# Designing a minibinder against basal cell adhesion molecule

The target was the Ig-like V-type domain of human basal cell adhesion molecule.

Target sequence: EVRLSVPPLVEVMRGKSVILDCTPTGTHDHYMLEWFLTDRSGARPRLASAEMQGSELQVTMHDTRGRSPPYQLDSQGRLVLAEAQVGDERDYVCVVRAGAAGTAEATARLN

Starting binder: SKKEAKKILKKLSKLSDKVVKYIDDNKDKIDPKILKELQRKGRNLKNKDKFVLSLIEHDTSPDIGQVVKEALQIIDQNIKNLYKLTDEALQ

The two are predicted to dock like this:
């Protein structure tokens, strides 16, 4: 069954870049990975999605929040926030879907 | 629905088979380096078909319907793109 390794608390100084790590563990090398932002209303807009097949990553950015510079995914599916801003101090949810191996999610809090 | 999604995927899987066959039928006419990449993309397409079926069959998330819908659209686009790339390689 799929499990996620996500550091639950990540600190960054304003203006620096930060990477939110989401590492699936299990027996599958084919999965979908998504990042969501959470807000107080309970909505969680999708920021990005990716399909990992072996070591190849196919990325789709969904960021409709208008962040400048925009959110990005790196080659491992980690969420990259360049030039950290006060508004970035939120919870970010990583969801990994691995089909028969299940689906898992975990949250990273950025301070 | 799950039944409808499987029906669409079955249709797309047959189209995936057809584009892989198209590459194979024309392999002697394609530069070997380009052929290697087309064949890799064909394998990735077939693997994606299997993966999406696994999502349909096993993922119980409330949002899985939208996830599958988007994935089927990508498969369709990948089939069309692979035909285009193969046609370009034959020119």

All structures and binding effects described here were computed, and however reasonable they seem, none was measured.

## Helix 2 and the target's strands

Variant 1 changed the starting binder's valine 20 to isoleucine, arginine 43 to lysine and lysine 48 to arginine. The set was computed to be unfavorable. On helix 2, Arg48 packed against target Glu51 and formed a salt bridge with it, just as lysine had. Positions 20 and 43 made no lasting target contact before or after, so the contacts left the loss unexplained. The starting design remained the parent, the best design so far.

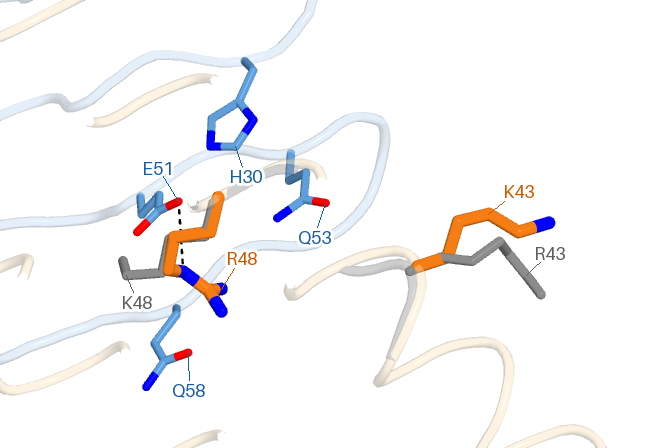
Lysine 48 to arginine and arginine 43 to lysine, with old side chains gray, new ones orange, and target His30, Glu51, Gln53 and Gln58 blue. Each close-up shows one of several predicted models, with close polar atoms joined by dashes; only those that persist from model to model count as bonds in the text.

Variant 2 combined phenylalanine 51 to histidine, leucine 55 to tyrosine and serine 61 to tyrosine, for a large predicted loss. In the parent, Phe51 lay against target His30, Tyr31, Met32 and Ala98, while Leu55 packed against target Arg97 and loop residue Ser61 hydrogen-bonded to it. The variant could not be placed reliably. A more polar ring may have suited the Phe51 site poorly, or the tyrosines may have crowded Arg97.

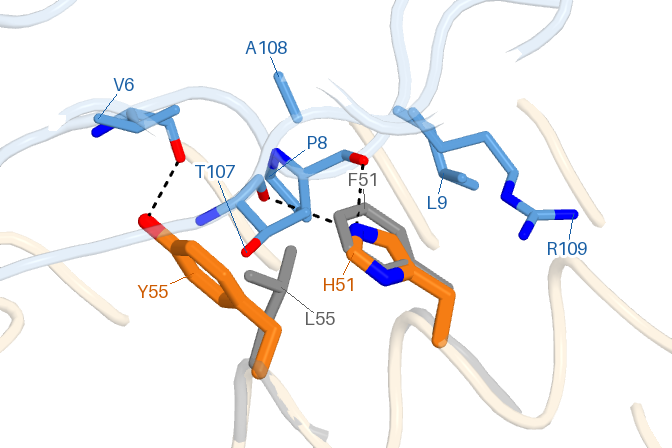
Phenylalanine 51 to histidine and leucine 55 to tyrosine, with the parent superposed on the new pose, beside target Val6, Pro8, Leu9 and Arg109.

Variant 3 changed asparagine 44 to threonine, asparagine 47 to serine and isoleucine 74 to histidine. A predicted loss followed. Binder Asn44 had rested against target Gln53 and hydrogen-bonded to Glu56, but the shorter threonine scarcely reached either. Ser47 gained hydrogen bonds to target His30 and Gln53, and His74 on helix 3 grazed target Thr60, apparently without making up the difference.

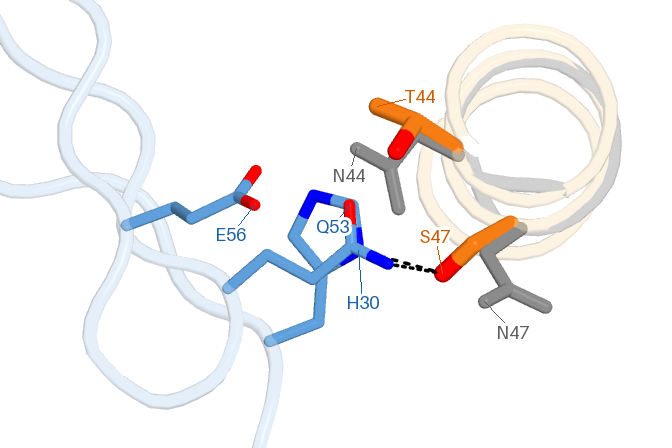
Asparagine 44 to threonine and asparagine 47 to serine, with target His30, Gln53 and Glu56.

In variant 4, phenylalanine 51 to serine, serine 54 to valine and aspartate 63 to tyrosine were computed to be strongly unfavorable. No dependable binding mode emerged. The binder had given up its aromatic packing, the Ser54 hydrogen bond to the backbone of target Ala100, and the Asp63 salt bridge to target Arg97. Any of these could have mattered.

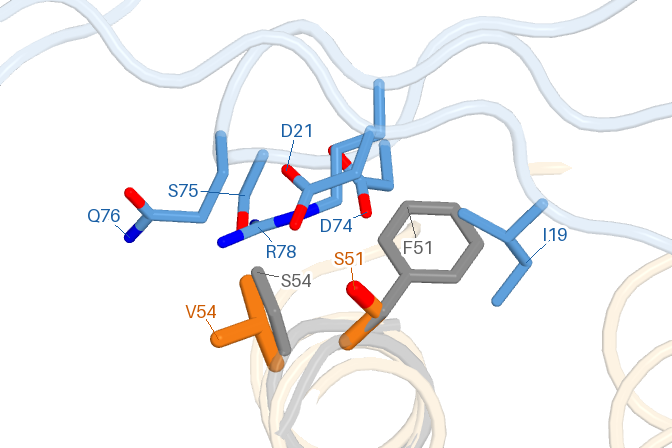
Phenylalanine 51 to serine and serine 54 to valine, with the parent superposed on the new pose, beside target Ile19, Asp21, Asp74 and Arg78.

## The surfaces around target Arg97 and Gln53

Variant 5 carried histidine 58 to phenylalanine, aspartate 63 to glutamine and valine 67 to glutamine, and gave a predicted loss. Binder His58 had covered target Gly99 and Ala100, whereas Phe58 met only Ala100, and nearby Ser54 lost its hydrogen bond. Neutral Gln63 could not preserve the salt bridge to target Arg97. Gln67 retained target Met32 and hydrogen-bonded to Glu34, but also let go of Arg97. A looser hold on that arginine plausibly contributed.

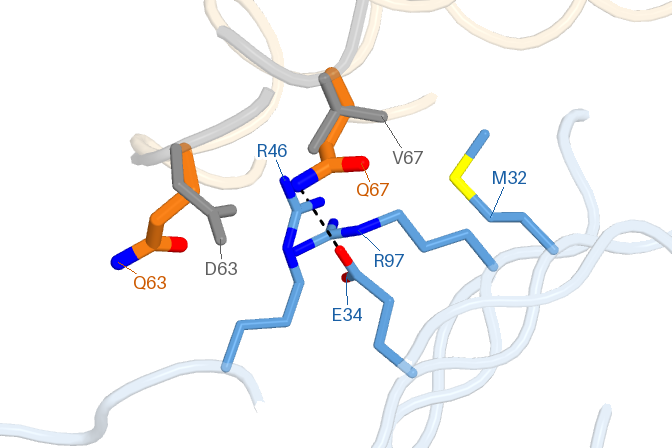
Valine 67 to glutamine and aspartate 63 to glutamine, with target Met32, Glu34, Arg46 and Arg97.

Variant 6 changed asparagine 44 to phenylalanine, leucine 55 to phenylalanine and histidine 58 to threonine. It was computed to be probably unfavorable. Phe44 spread across target Glu51, Gln53, Glu56 and Gln58, but the binder lost its hydrogen bond and its Arg40 salt bridge to Glu56. Phe55 reached target Met32 as Phe51 lost it. Thr58 made no stable contact, and the Ser54 bond disappeared again. The added packing seemingly came at the expense of existing interactions.

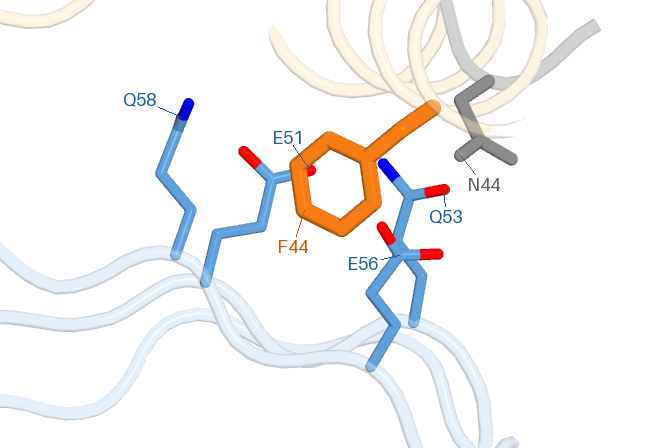
Asparagine 44 to phenylalanine, with target Glu51, Gln53, Glu56 and Gln58.

Leucine 15 to lysine, aspartate 49 to glutamate and valine 68 to isoleucine made variant 7, which was computed to be about neutral. These positions, one on each helix, had no persistent target contact in either design, and only small packing shifts appeared elsewhere. The starting design was still the parent.

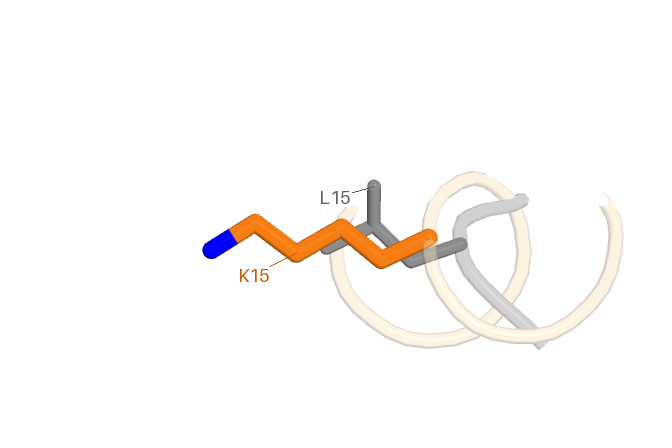
Leucine 15 to lysine, with no target residue near enough to draw.

Variant 8 introduced asparagine 44 to histidine, lysine 48 to arginine and alanine 71 to arginine. The result was a slight predicted gain, and it became the parent. His44 kept the hydrogen bond to target Glu56, packed against it and Gln53, and added a backbone hydrogen bond with Gln53. Arg48 held its salt bridge and also hydrogen-bonded to target Gln58. On helix 3, Arg71 reached target Met32 and Glu51, which alanine had not. Arginine suits such a pair, offering a nonpolar stem to methionine and a charged tip to glutamate, although no replacement could be credited alone.

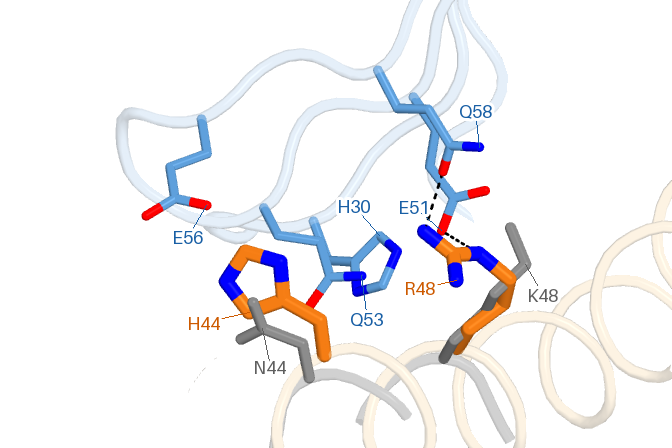
Lysine 48 to arginine and asparagine 44 to histidine, with target Glu51, Gln53, Glu56 and Gln58.

From this parent, variant 9 changed alanine 5 to serine, histidine 44 to asparagine and arginine 71 to isoleucine. Predicted binding was essentially unchanged, and the parent was kept. Ser5 lay off the interface, Asn44 hydrogen-bonded to target Gln53 and Glu56, and Ile71 still packed against target Met32. Neither the histidine ring nor the Arg71 salt bridge therefore seemed essential.

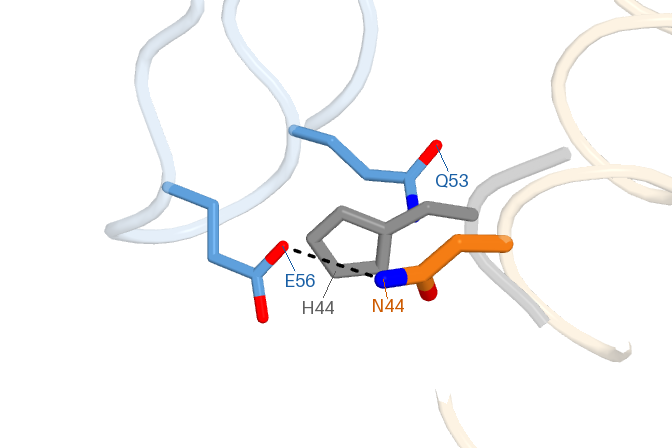
Histidine 44 to asparagine, with target Gln53 and Glu56.

## The contact face of helices 2 and 3

Variant 10 combined serine 54 to asparagine, isoleucine 64 to glutamate and glutamate 70 to glutamine. The predicted loss was large. Asn54 lost the hydrogen bond to the backbone of target Ala100, and uncharged Gln70 lost the salt bridge to target Arg46. Position 64 only brushed target Arg97 in either form, though a charge there might have disturbed the binder's own packing. Farther away, binder His44 and Arg48 also lost hydrogen bonds, suggesting a wider shift.

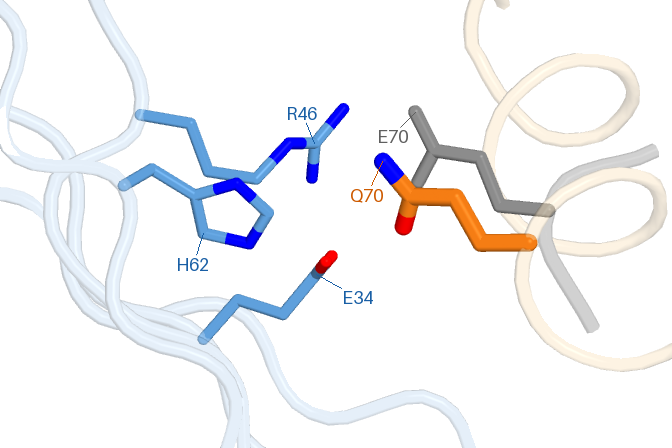
Glutamate 70 to glutamine, with target Glu34, Arg46 and His62.

Variant 11, with histidine 44 to asparagine, arginine 48 to histidine and phenylalanine 51 to tryptophan, was computed to be strongly unfavorable. Its placement on the target was uncertain. Because Asn44 had been tolerated earlier, the other replacements were likelier causes. Histidine is shorter than arginine and mostly neutral, making it a poorer partner for target Glu51, and tryptophan may have been too bulky for the Phe51 site.

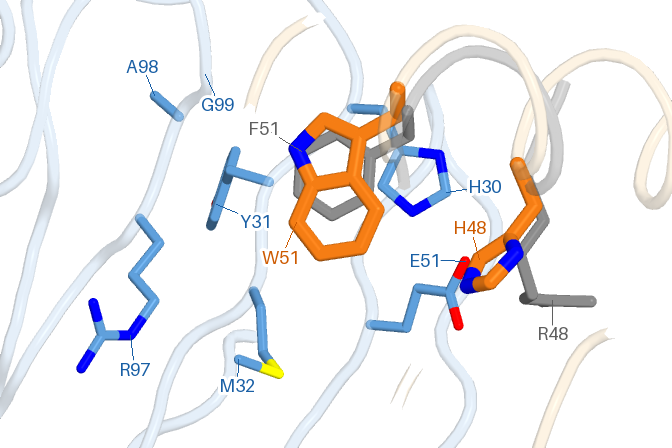
Phenylalanine 51 to tryptophan and arginine 48 to histidine, with target His30, Tyr31, Met32 and Glu51.

Variant 12 changed asparagine 47 to histidine, phenylalanine 51 to asparagine and histidine 58 to tyrosine, bringing a large predicted loss. The modelled complex was too doubtful to supply contacts. Small, polar Asn51 probably could not replace the ring's packing, but the Asn47 hydrogen bond to target Gln53 and the fit of His58 against target Gly99 and Ala100 were also at stake.

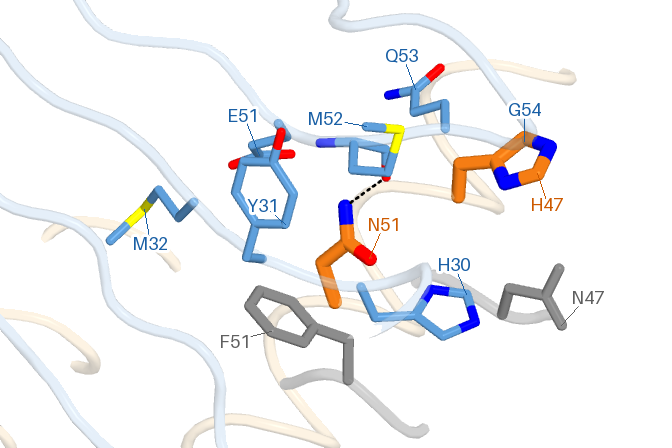
Phenylalanine 51 to asparagine and asparagine 47 to histidine, with target His30, Tyr31, Met32 and Gln53.

## The helical bundle and its binding face

Variant 13 carried alanine 5 to glutamine, aspartate 25 to lysine and leucine 72 to phenylalanine. It was computed to be slightly favorable and became the parent. Neither the helix 1 positions nor position 72 on helix 3 consistently touched the target, before or after, so direct contacts did not account for the gain.

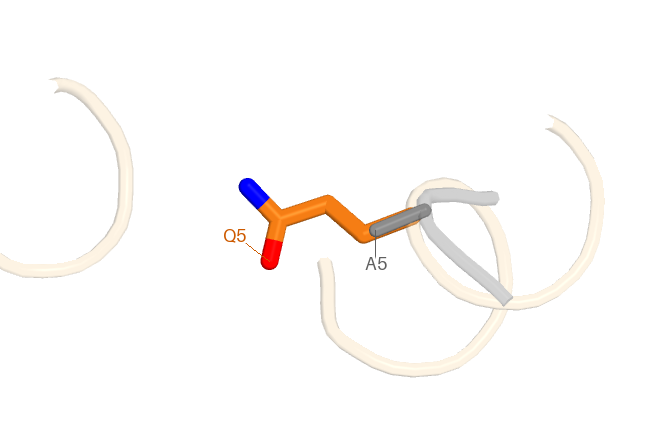
Alanine 5 to glutamine, with no target residue near enough to draw.

In variant 14, histidine 44 to tyrosine, phenylalanine 51 to threonine and valine 67 to phenylalanine produced a large predicted loss. The binder found no convincing position. Threonine could hardly span target His30, Tyr31, Met32, Glu51 and Ala98 as Phe51 did in this parent. Larger rings may also have fitted poorly where Val67 had met target Met32 and Arg97, and where His44 had met target Gln53 and Glu56.

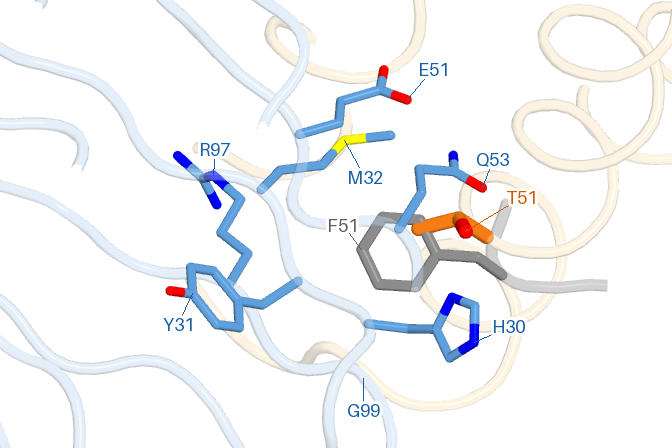
Phenylalanine 51 to threonine, with target His30, Tyr31, Met32 and Glu51.

Variant 15 changed arginine 48 to tyrosine, histidine 58 to isoleucine and aspartate 59 to asparagine. This combination was computed to be strongly unfavorable. It removed the charges with which Arg48 and loop residue Asp59 had paired with target Glu51 and Arg97, respectively, and the ring that lay against target Gly99 and Ala100. No reliable complex was predicted even with Phe51 intact, suggesting that its packing alone was insufficient.

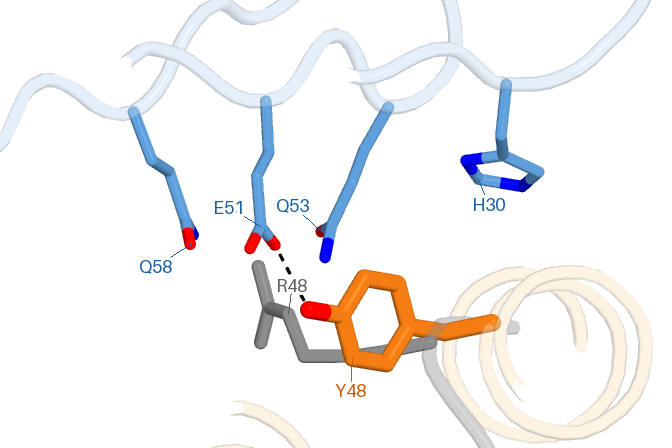
Arginine 48 to tyrosine, with target His30, Glu51, Gln53 and Gln58.

Phenylalanine 51 to proline, serine 61 to tyrosine and isoleucine 74 to lysine gave variant 16 a large predicted loss. Its binding mode was unresolved. Proline removed the aromatic ring and, lacking a backbone amide hydrogen, probably distorted helix 2. Tyr61 replaced a small hydrogen-bonding partner of target Arg97, whereas Ile74 had only skimmed target Thr60.

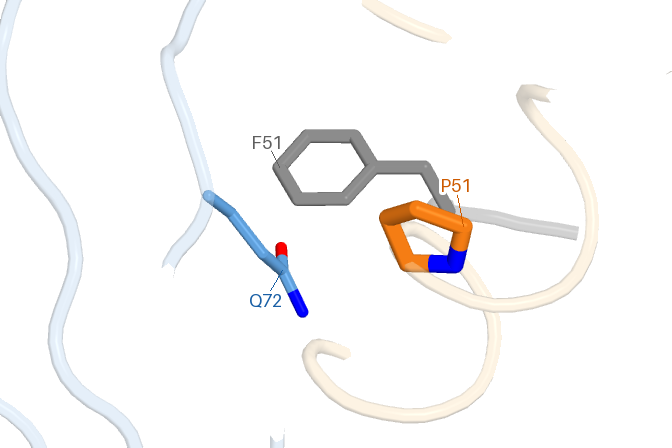
Phenylalanine 51 to proline, with the parent superposed on the new pose, beside target Gln72.

Variant 17 changed glutamate 4 to isoleucine, glutamate 37 to lysine and glycine 42 to alanine. It gave a predicted gain and was carried forward. Position 4 on helix 1 and positions 37 and 42 on helix 2 had no sustained target contact in either design, so the cause was presumably indirect. Alanine favors a helix more than glycine does, and removing negative charge may have suited the target's acidic strands, but neither effect was isolated.

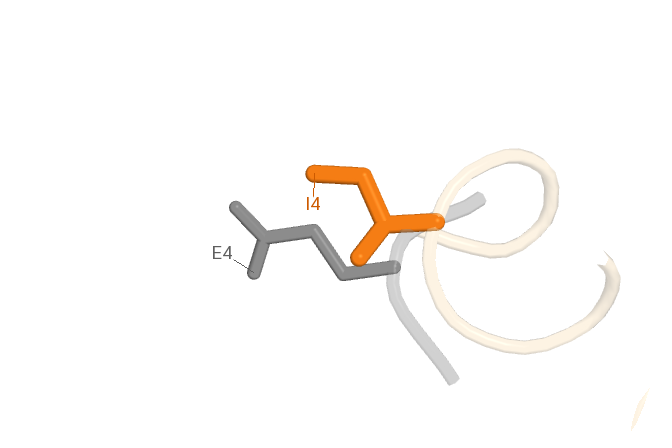
Glutamate 4 to isoleucine, with no target residue near enough to draw.

## The whole interface

Variant 17 was the best design overall, adding its replacements to those of variants 8 and 13. It showed a large predicted gain over the start, with a confidently modelled interface.

Final binder: SKKIQKKILKKLSKLSDKVVKYIDKNKDKIDPKILKKLQRKARHLKNRDKFVLSLIEHDTSPDIGQVVKERFQIIDQNIKNLYKLTDEALQ

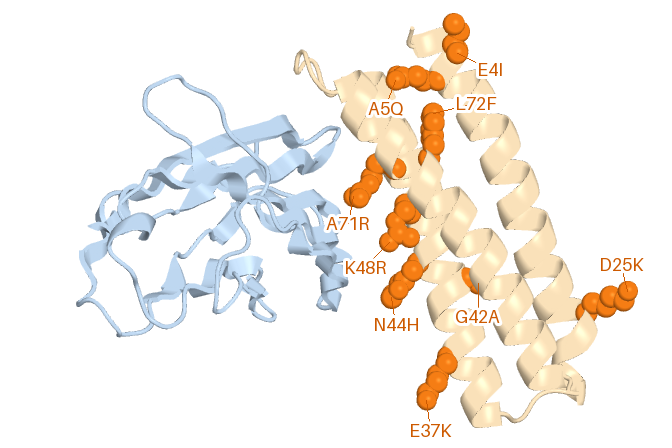
The final complex, with the target pale blue, the binder pale orange and side chains that differ from the start as orange spheres.

The predictions favored phenylalanine at binder position 51, against target His30, Tyr31, Met32 and Ala98. Every variant that replaced it suffered a large predicted loss, although each carried other replacements too. Around target Arg97, the favored designs kept acidic Asp59 and Asp63, small polar Ser61 and compact nonpolar Val67. They also kept Ser54 and His58 beside target Ala100, and acidic Glu70 opposite target Arg46, despite the like charge of nearby target Glu34.

Toward target Glu51, Gln53 and Glu56, the predictions favored a long positive side chain at binder position 48 and hydrogen-bonding residues nearby: histidine or asparagine at 44, and asparagine at 47. At 71, either arginine or isoleucine could reach target Met32. The changes to avoid were replacing Phe51, neutralizing the binder's partners for target Arg46 and Arg97 or the charge at 48, and trading small hydrogen-bonding residues for bulky ones. With that face preserved, the clearest predicted gain came from replacements outside it.